# Side-chain replacements in a nanobody against a short-chain dehydrogenase

The target is an NAD(P)-dependent dehydrogenase of the short-subunit alcohol dehydrogenase family, from Pseudomonadota.

Target sequence: MAIIFTSTFVGYSFAFPGTAAYAASKAGLIGLTQALAAEYGPQGVRVNAILPGAVDTEMYRGMNDTAESQTFVTGLHALKRVAKPEEIARSALYLASDDSSFVTGTASLVDGGASITRT

Starting nanobody, numbered sequentially along the chain: DVQLVESGGGSVQAGGSLRLSCAASGRTDGILITAWFRQAPGKEREFVVAILLAYRLPSYADSVKGRFTISVDNAKDTVYLQMNSLKPEDTAVYYCAAQKFDRSERVIEDYWGLGTQVTVSS

Backbone model:
């Protein structure tokens, strides 16, 4: 049995100023994930988090409707692009499946390197 | 897997105020971003404001900065849009949207409400 938390990346800093609130909330999600994994591990329940970067959807394109905005957001990622919706799903499927049967208490950055790239 | 219902629309005179609500129901965990878009007749849908829910970090379109304020009530799974100093050009159908992880499809998807009409007369 697997539980997956998801919380978005702050990779919209052109549209979302301030990184201290992001860092605090990210740390809180990681701590919650670890605590639940430790508490429910003896019952065979795995608990992990996914932290996606920007994801290319209609809503994303509407929020970033200029070339300048899109260039800024893609540039925040080390891979210099935003994720496809299915790219996040592949990571979620892995964490939900027996392929990750020994994985618990983790926070998986699925963010194209945005969390390690300077703006 | 999540349903979004807008309310609070109506008619006001220029300079007036309205507060829109977007209530989320169903599977509300995993919502990453909630946003408001609007569409005037004959125009494309345009971005108004978004908020990263986990961080309470809003971003506003230039046309509404200083006039509109987004806020969140986690206890009610509801996002509010306070609209002040309304102008005739704010007349549109306002849509609530959410980007979230769809648990059944295991994918990041957009969910849209049906919209609420806002009419601002001069």
């Amino acid at each position: 049995m697997a539980i997956i938390f998801t919380s978005t990346f702050v990779g919209y800093s052109f549209a979302f100023p301030g990184t201290a609130a992001y860092a605090a909330s990210k740390a809180g999600l990681i701590g919650l994930t670890q605590a639940l994994a430790a508490e429910y591990g003896p019952q065979g329940v795995r608990v992990n988090a996914i932290l996606p970067g920007a994801v290319d959807t209609e809503m994303y394109r509407g929020m970033n409707d200029t070339a300048e905005s899109q260039t800024f957001v893609t540039g925040l990622h080390a891979l210099k692009r935003v994720a496809k919706p299915e790219e996040i799903a592949r990571s979620a499927l892995y964490l939900a499946s027996d392929d990750s049967s020994f994985v618990t208490g983790t926070a998986s950055l699925v963010d194209g390197g945005a969390s390690i790239t300077r703006t | 897997d999540v349903q979004l219902v807008e309310s609070g629309g109506g008619s006001v005179q220029a300079g007036g105020s309205l507060r829109l609500s977007c209530a989320a129901s169903g599977r509300t965990d995993g919502i990453l971003i909630t946003a408001w878009f609007r569409q005037a007749p004959g125009k494309e849908r345009e971005f108004v404001v978004a908020i990263l829910l986990a961080y309470r970090l809003p971003s506003y379109a230039d046309s509404v900065k200083g006039r509109f304020t987004i806020s969140v009530d986690n206890a009610k799974d509801t996002v509010y849009l306070q609209m002040n100093s309304l102008k005739p050009e704010d007349t549109a159908v306002y849509y609530c949207a959410a980007q979230k992880f769809d648990r059944s499809e295991r994918v990041i998807e957009d969910y849209w409400g049906l919209g609420t009409q806002v009419t601002v007369s001069s």

All structures and binding effects here are computed predictions, not experimental measurements.

## Round 1: I33->F/Y55->V/Q99->L/F101->L

Binder I33 contacts target Y12, M59 and M63, while Y55 meets target S25. Binder Q99 hydrogen-bonds to target T57, and F101 rests on target T6 and A92.

Predicted affinity falls sharply, and no reliable pose emerges. Leucine cannot keep the glutamine's hydrogen bond, which may contribute. The starting design remains the incumbent, the best so far.

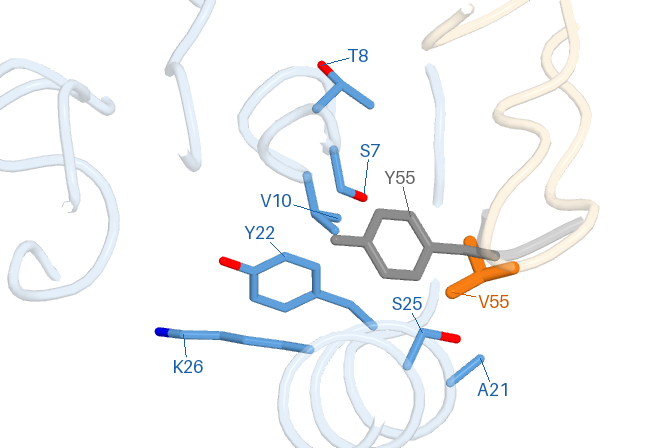
Y55->V overlaid on the earlier pose near target Y22 and S25, with the old side chain gray, the new one orange and target residues blue. Dashes in these pictures mark polar contacts in a single prediction; some don't hold up in repeat predictions, and the text doesn't count them.

## Round 2: P58->Y/Q99->V/D110->V

Binder P58 has no steady contact. Binder Q99 and D110 both hydrogen-bond to target T57, and D110 also bonds to the backbone of target E58 and M59.

The set is predicted to diminish binding greatly. The model cannot place the variant confidently, plausibly because valine side chains supply none of these bonds.

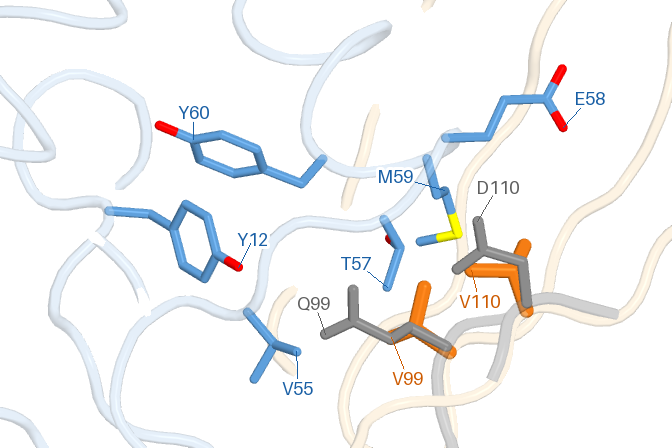
D110->V/Q99->V overlaid on the earlier pose beside target T57, E58 and M59.

## Round 3: I51->M/L52->H/Y55->S

In the binder's CDR2, I51 makes no steady contact, L52 lies against target T8 and F16, and Y55 touches target S25.

Predicted affinity rises, making this variant the incumbent. H52 now meets target T8 and V10, and S55 meets target Y22. Elsewhere, binder R106 gains target A96 while I33 loses target Y12. More polar or compact side chains may suit this loop, though no replacement is tested alone.

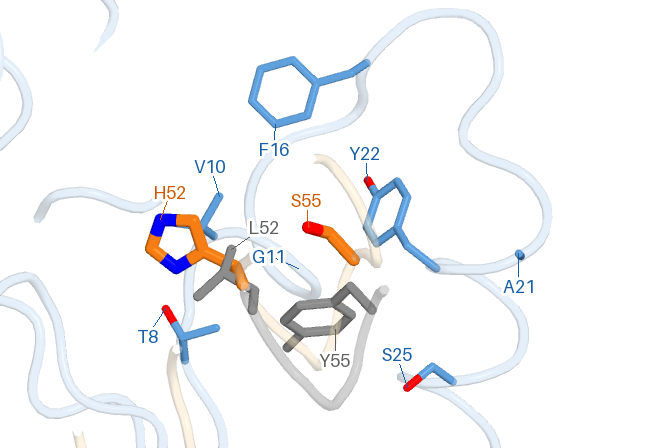
Y55->S/L52->H near target T8, V10 and Y22.

## Round 4: R103->Y

R103, in the binder's CDR3, hydrogen-bonds to the backbone of target I4.

Predicted affinity is essentially unchanged, so the incumbent keeps arginine. Tyrosine only grazes target I4, F5 and T6. Binder Q99 gains a bond to the backbone of target V55, perhaps offsetting the lost one.

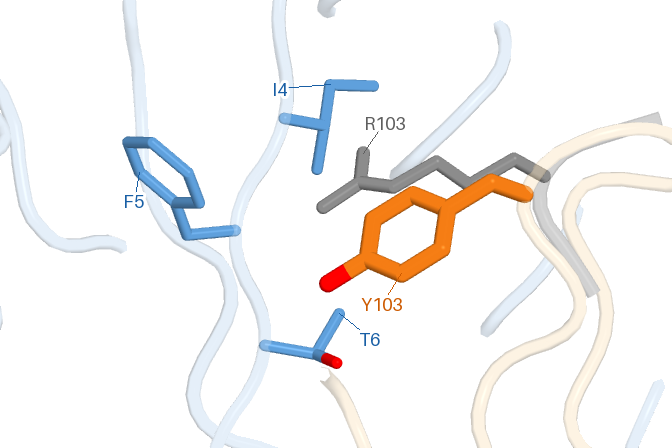
R103->Y beside target I4, F5 and T6.

## Round 5: G30->M/L57->H/Q99->H/V107->T

Binder G30 grazes target T6, and L57 rests on target T19. Binder Q99 bonds to target T57, while V107 contacts target A89.

Together the replacements are predicted to boost binding, and all four carry forward. M30 reaches target F5, H57 brushes target F14 and A15, and H99 keeps the bond while lying against target T57 and M59. T107 adds a hydrogen bond to the backbone of target P85. The gain probably reflects added packing and polar contact.

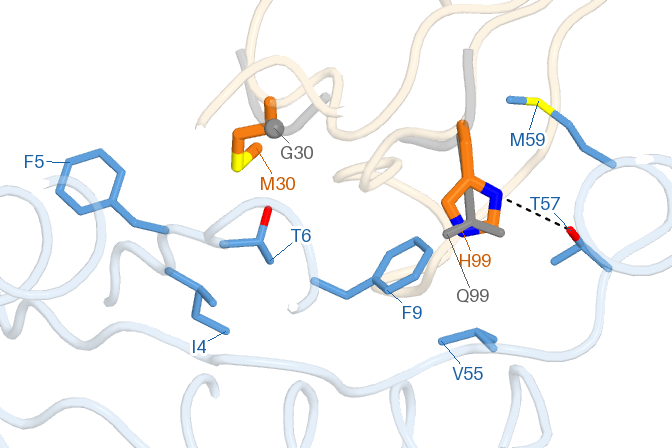
Q99->H/G30->M with target F5, T57 and M59.

## Round 6: L32->H/A35->Y/A54->Y/R106->V

Binder L32 sits against target S7 and T8, and R106 against target A92 and A96. Binder A35 skims target M59, as A54 does target T8 and S25.

Predicted affinity falls steeply, with no dependable pose. Two tyrosines may be too bulky for spaces that held alanines.

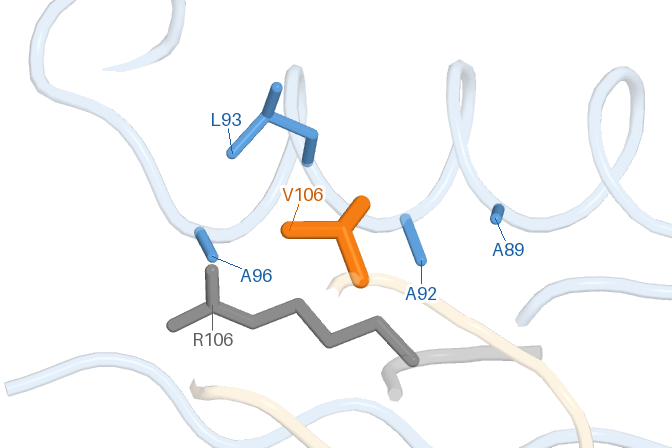
R106->V near target A92, L93 and A96.

## Round 7: A35->F/M51->F/A97->P

Binder A97 contacts target M59, which A35 touches lightly. Binder M51 has no steady partner.

A large loss of binding is predicted, and the pose is uncertain. Phenylalanine could crowd target M59, and proline could distort the base of CDR3.

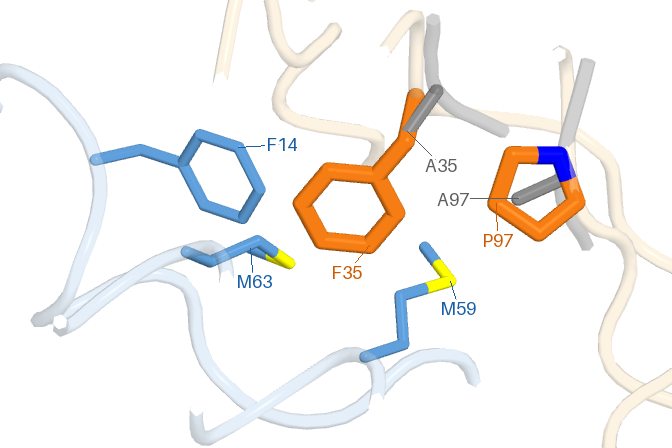
A35->F/A97->P overlaid on the earlier pose near target F14, M59 and M63.

## Round 8: L32->I/T34->D/H52->F/D110->T

Binder L32 contacts target S7 and T8, T34 has no steady partner, and H52 here meets target F14. Binder D110 bonds to target T57, E58 and M59.

Predicted affinity falls far below the incumbent's. No convincing pose forms, possibly because threonine cannot reproduce the aspartate's several hydrogen bonds.

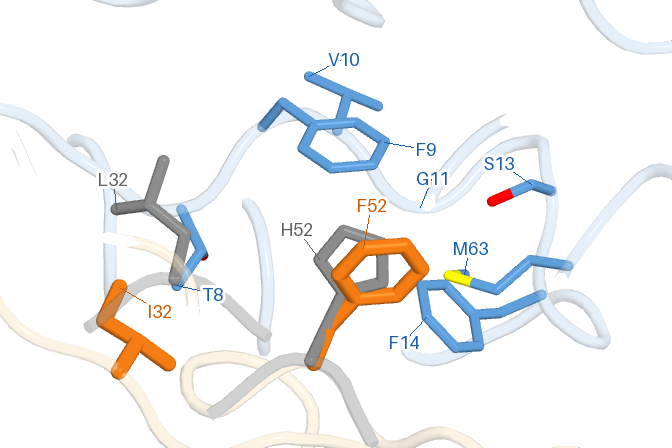
H52->F/L32->I overlaid on the earlier pose near target T8 and F14.

## Round 9: R106->L

R106, in the binder's CDR3, lies against A92 and A96 on a target helix.

This replacement is predicted to boost binding and joins the incumbent. Leucine contacts target A92 and L93. That nonpolar patch likely suits a hydrocarbon side chain better than arginine, whose charge is costly to shield from water.

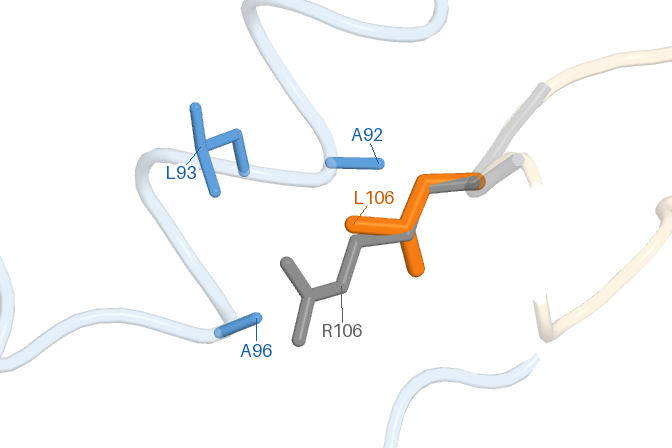
R106->L beside target A92, L93 and A96.

## Round 10: M30->G/H52->L/S55->L/H99->L

Binder M30 covers target F5 and T6, H52 now contacts target Y12, and S55 skims target A21 and Y22. Binder H99 hydrogen-bonds to target Y12 and T57.

Predicted affinity drops sharply, leaving no trustworthy pose. Losing both the methionine's packing and the hydrogen bonds of H99 is a plausible cause.

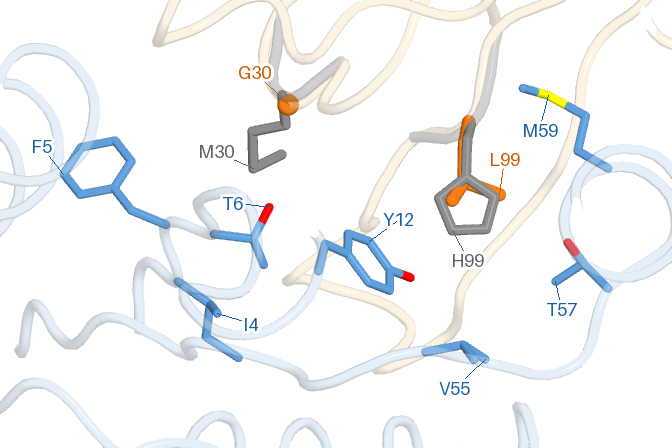
H99->L/M30->G overlaid on the earlier pose near target F5, Y12 and T57.

## Round 11: L32->T/S55->A/A97->G/F101->V

Binder L32 meets target S7 and T8, and S55 brushes target A21 and Y22. Binder A97 touches target M59, while F101 spans target T6 and A92.

The combination is predicted to diminish binding severely, and the model settles on no pose. Every side chain shrinks, which may leave the interface underfilled.

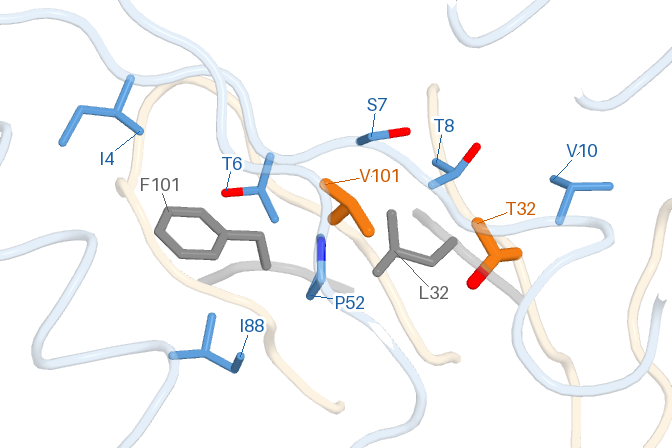
L32->T/F101->V near target T6, S7 and T8.

## Round 12: L32->Y/A98->V/D110->N

Binder L32 rests on target S7 and T8, A98 grazes target M59, and D110 bonds to target T57 and the adjoining backbone.

Predicted affinity falls greatly, with no reliable placement. Neutral asparagine may accept backbone hydrogen bonds less well than aspartate, or the two larger side chains may clash.

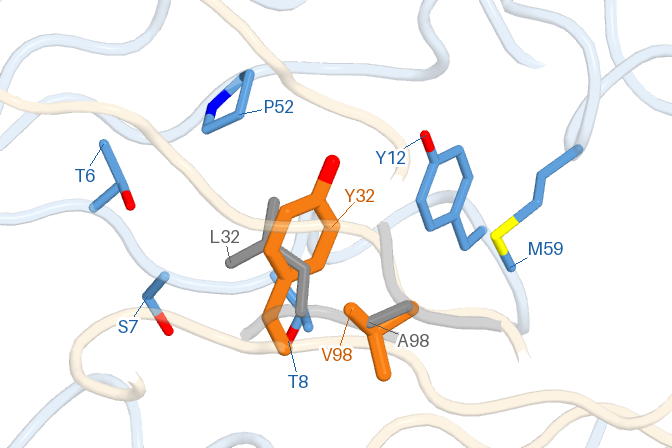
L32->Y/A98->V overlaid on the earlier pose near target S7, T8 and M59.

## Round 13: L32->A/A50->P/R103->P

Binder L32 contacts target S7 and T8, A50 contacts target M63, and R103 bonds to the backbone of target I4.

Much weaker binding is predicted, and the pose is unresolved. Alanine offers less packing surface, and the prolines may strain CDR2 and CDR3.

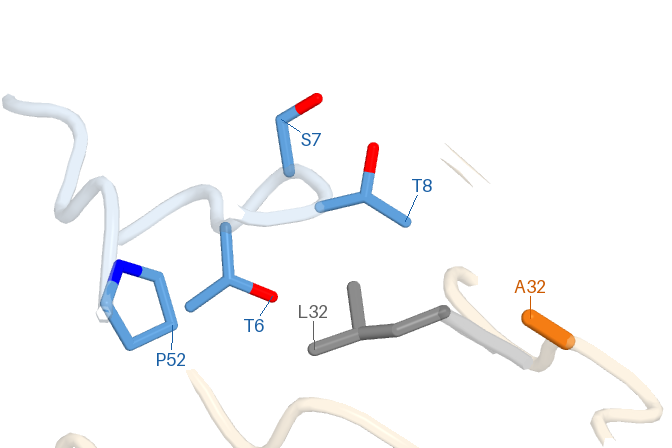
L32->A overlaid on the earlier pose beside target S7 and T8.

## Round 14: L32->V/S55->L/H57->I/T107->I

Binder L32 touches target S7 and T8, and S55 skims target A21 and Y22. Binder H57 now lies on target F16 and P17, while T107 bonds to the backbone of target P85.

Predicted affinity falls steeply, without a clear pose. Isoleucine lacks the threonine's bonding hydroxyl, one possible cause among several.

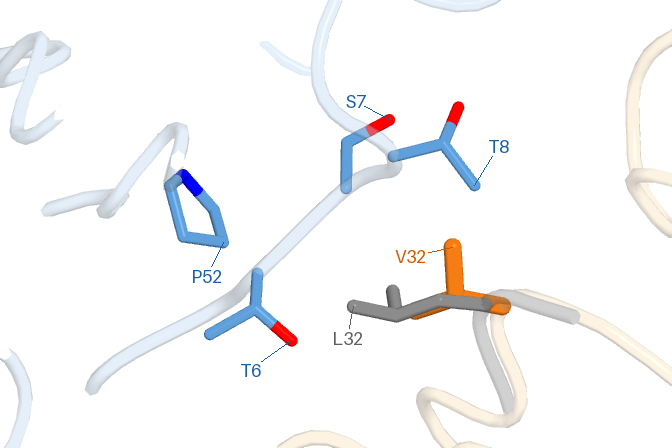
L32->V overlaid on the earlier pose beside target S7 and T8.

## Round 15: S55->R/A98->S/F101->L

Binder S55 lightly touches target A21 and Y22, as A98 does target M59. Binder F101 bridges target T6 and A92.

These replacements are predicted to diminish binding greatly. R55 reaches target F9 and F16, but L101 keeps only target T6, and binder M30, H52 and T107 each lose a contact. Leucine may be too small to span the gap that phenylalanine fills.

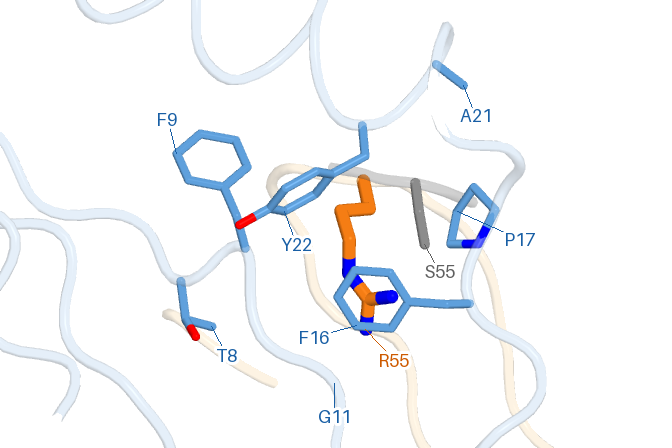
S55->R among target F9, F16, A21 and Y22.

## Round 16: A35->S/L53->H/A54->G/S55->D

Binder A35 grazes target M59, and L53 has no steady contact. Binder A54 rests on target T8, while S55 skims target A21 and Y22.

Predicted affinity falls. S35 contacts target M59, the G54 backbone bonds to target S25, and D55 bonds to target S13, while binder I33 loses target Y12. These mostly added contacts do not explain the decline.

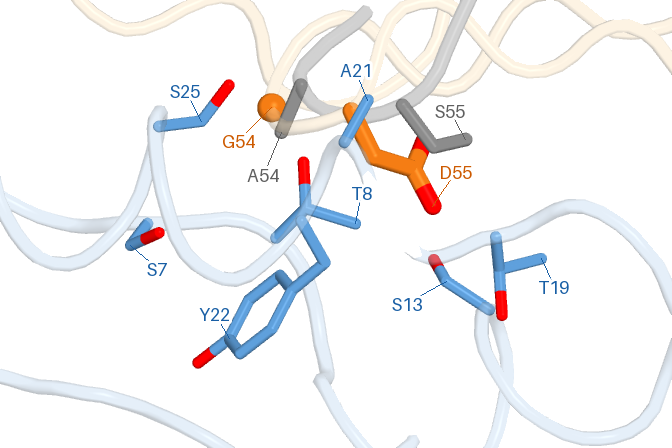
S55->D/A54->G near target T8, S13 and S25.

## Round 17: M30->G/H57->L/H99->N/T107->V

Binder M30 covers target F5 and T6, and H57 covers target F16 and P17. Binder H99 bonds to target Y12 and T57, and T107 to the backbone of target P85.

The set is predicted to diminish binding. G30 and L57 make no steady contact, N99 retains only packing against target M59, and V107 just brushes target A89. This near reversal of round 5 suggests that the lost contacts matter as a group.

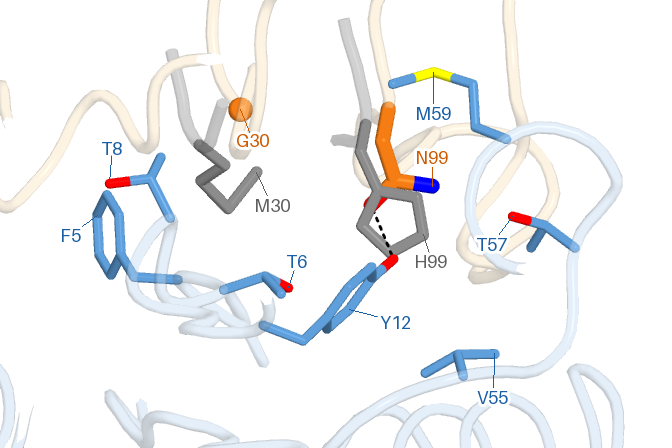
H99->N/M30->G with target F5, Y12, T57 and M59.

## Round 18: L32->E/S55->W/A98->G

Binder L32 lies against target S7 and T8. Binder S55 grazes target A21 and Y22, and A98 grazes target M59.

Predicted affinity falls sharply. The pose shifts, with E32 skimming target Y22 and W55 meeting target F16, while binder M30, I33 and A97 lose contacts. A charge in the leucine's place, or the tryptophan's bulk, may displace the nanobody.

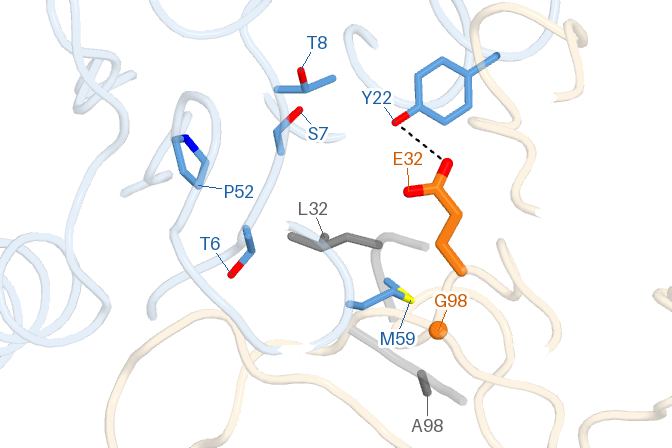
L32->E/A98->G near target S7, T8, Y22 and M59.

## What this target wants from a binder

The best design is the incumbent from round 9, carrying G30->M/I51->M/L52->H/Y55->S/L57->H/Q99->H/R106->L/V107->T. It is predicted to bind far better than the start, with moderate confidence in the modelled interface.

Final sequence: DVQLVESGGGSVQAGGSLRLSCAASGRTDMILITAWFRQAPGKEREFVVAMHLASRHPSYADSVKGRFTISVDNAKDTVYLQMNSLKPEDTAVYYCAAHKFDRSELTIEDYWGLGTQVTVSS

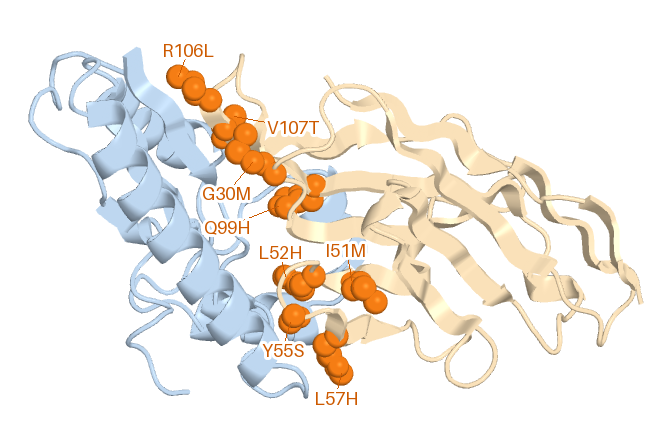
The final complex, with the target pale blue, the binder pale orange and side chains that differ from the start as orange spheres.

The predictions favor hydrogen-bonding side chains in the binder's CDR3: histidine at 99 and aspartate at 110 around target T57, and threonine at 107 beside target P85. They also favor nonpolar packing, with binder M30, L32 and F101 along target residues 5 to 8, and binder I33, F37, F47 and W112 around target M59 and M63. Leucine at binder 106, against target A92 and L93, is the only gain traced to a single replacement. In CDR2, the favored combination has histidines at 52 and 57 and a small serine at 55.

The predictions argue against replacing binder L32 or D110, shrinking F101, putting an aliphatic residue at 99 or an aromatic one at 35, and introducing prolines at the interface. Each of these cautions rests on grouped replacements, so the individual costs remain uncertain.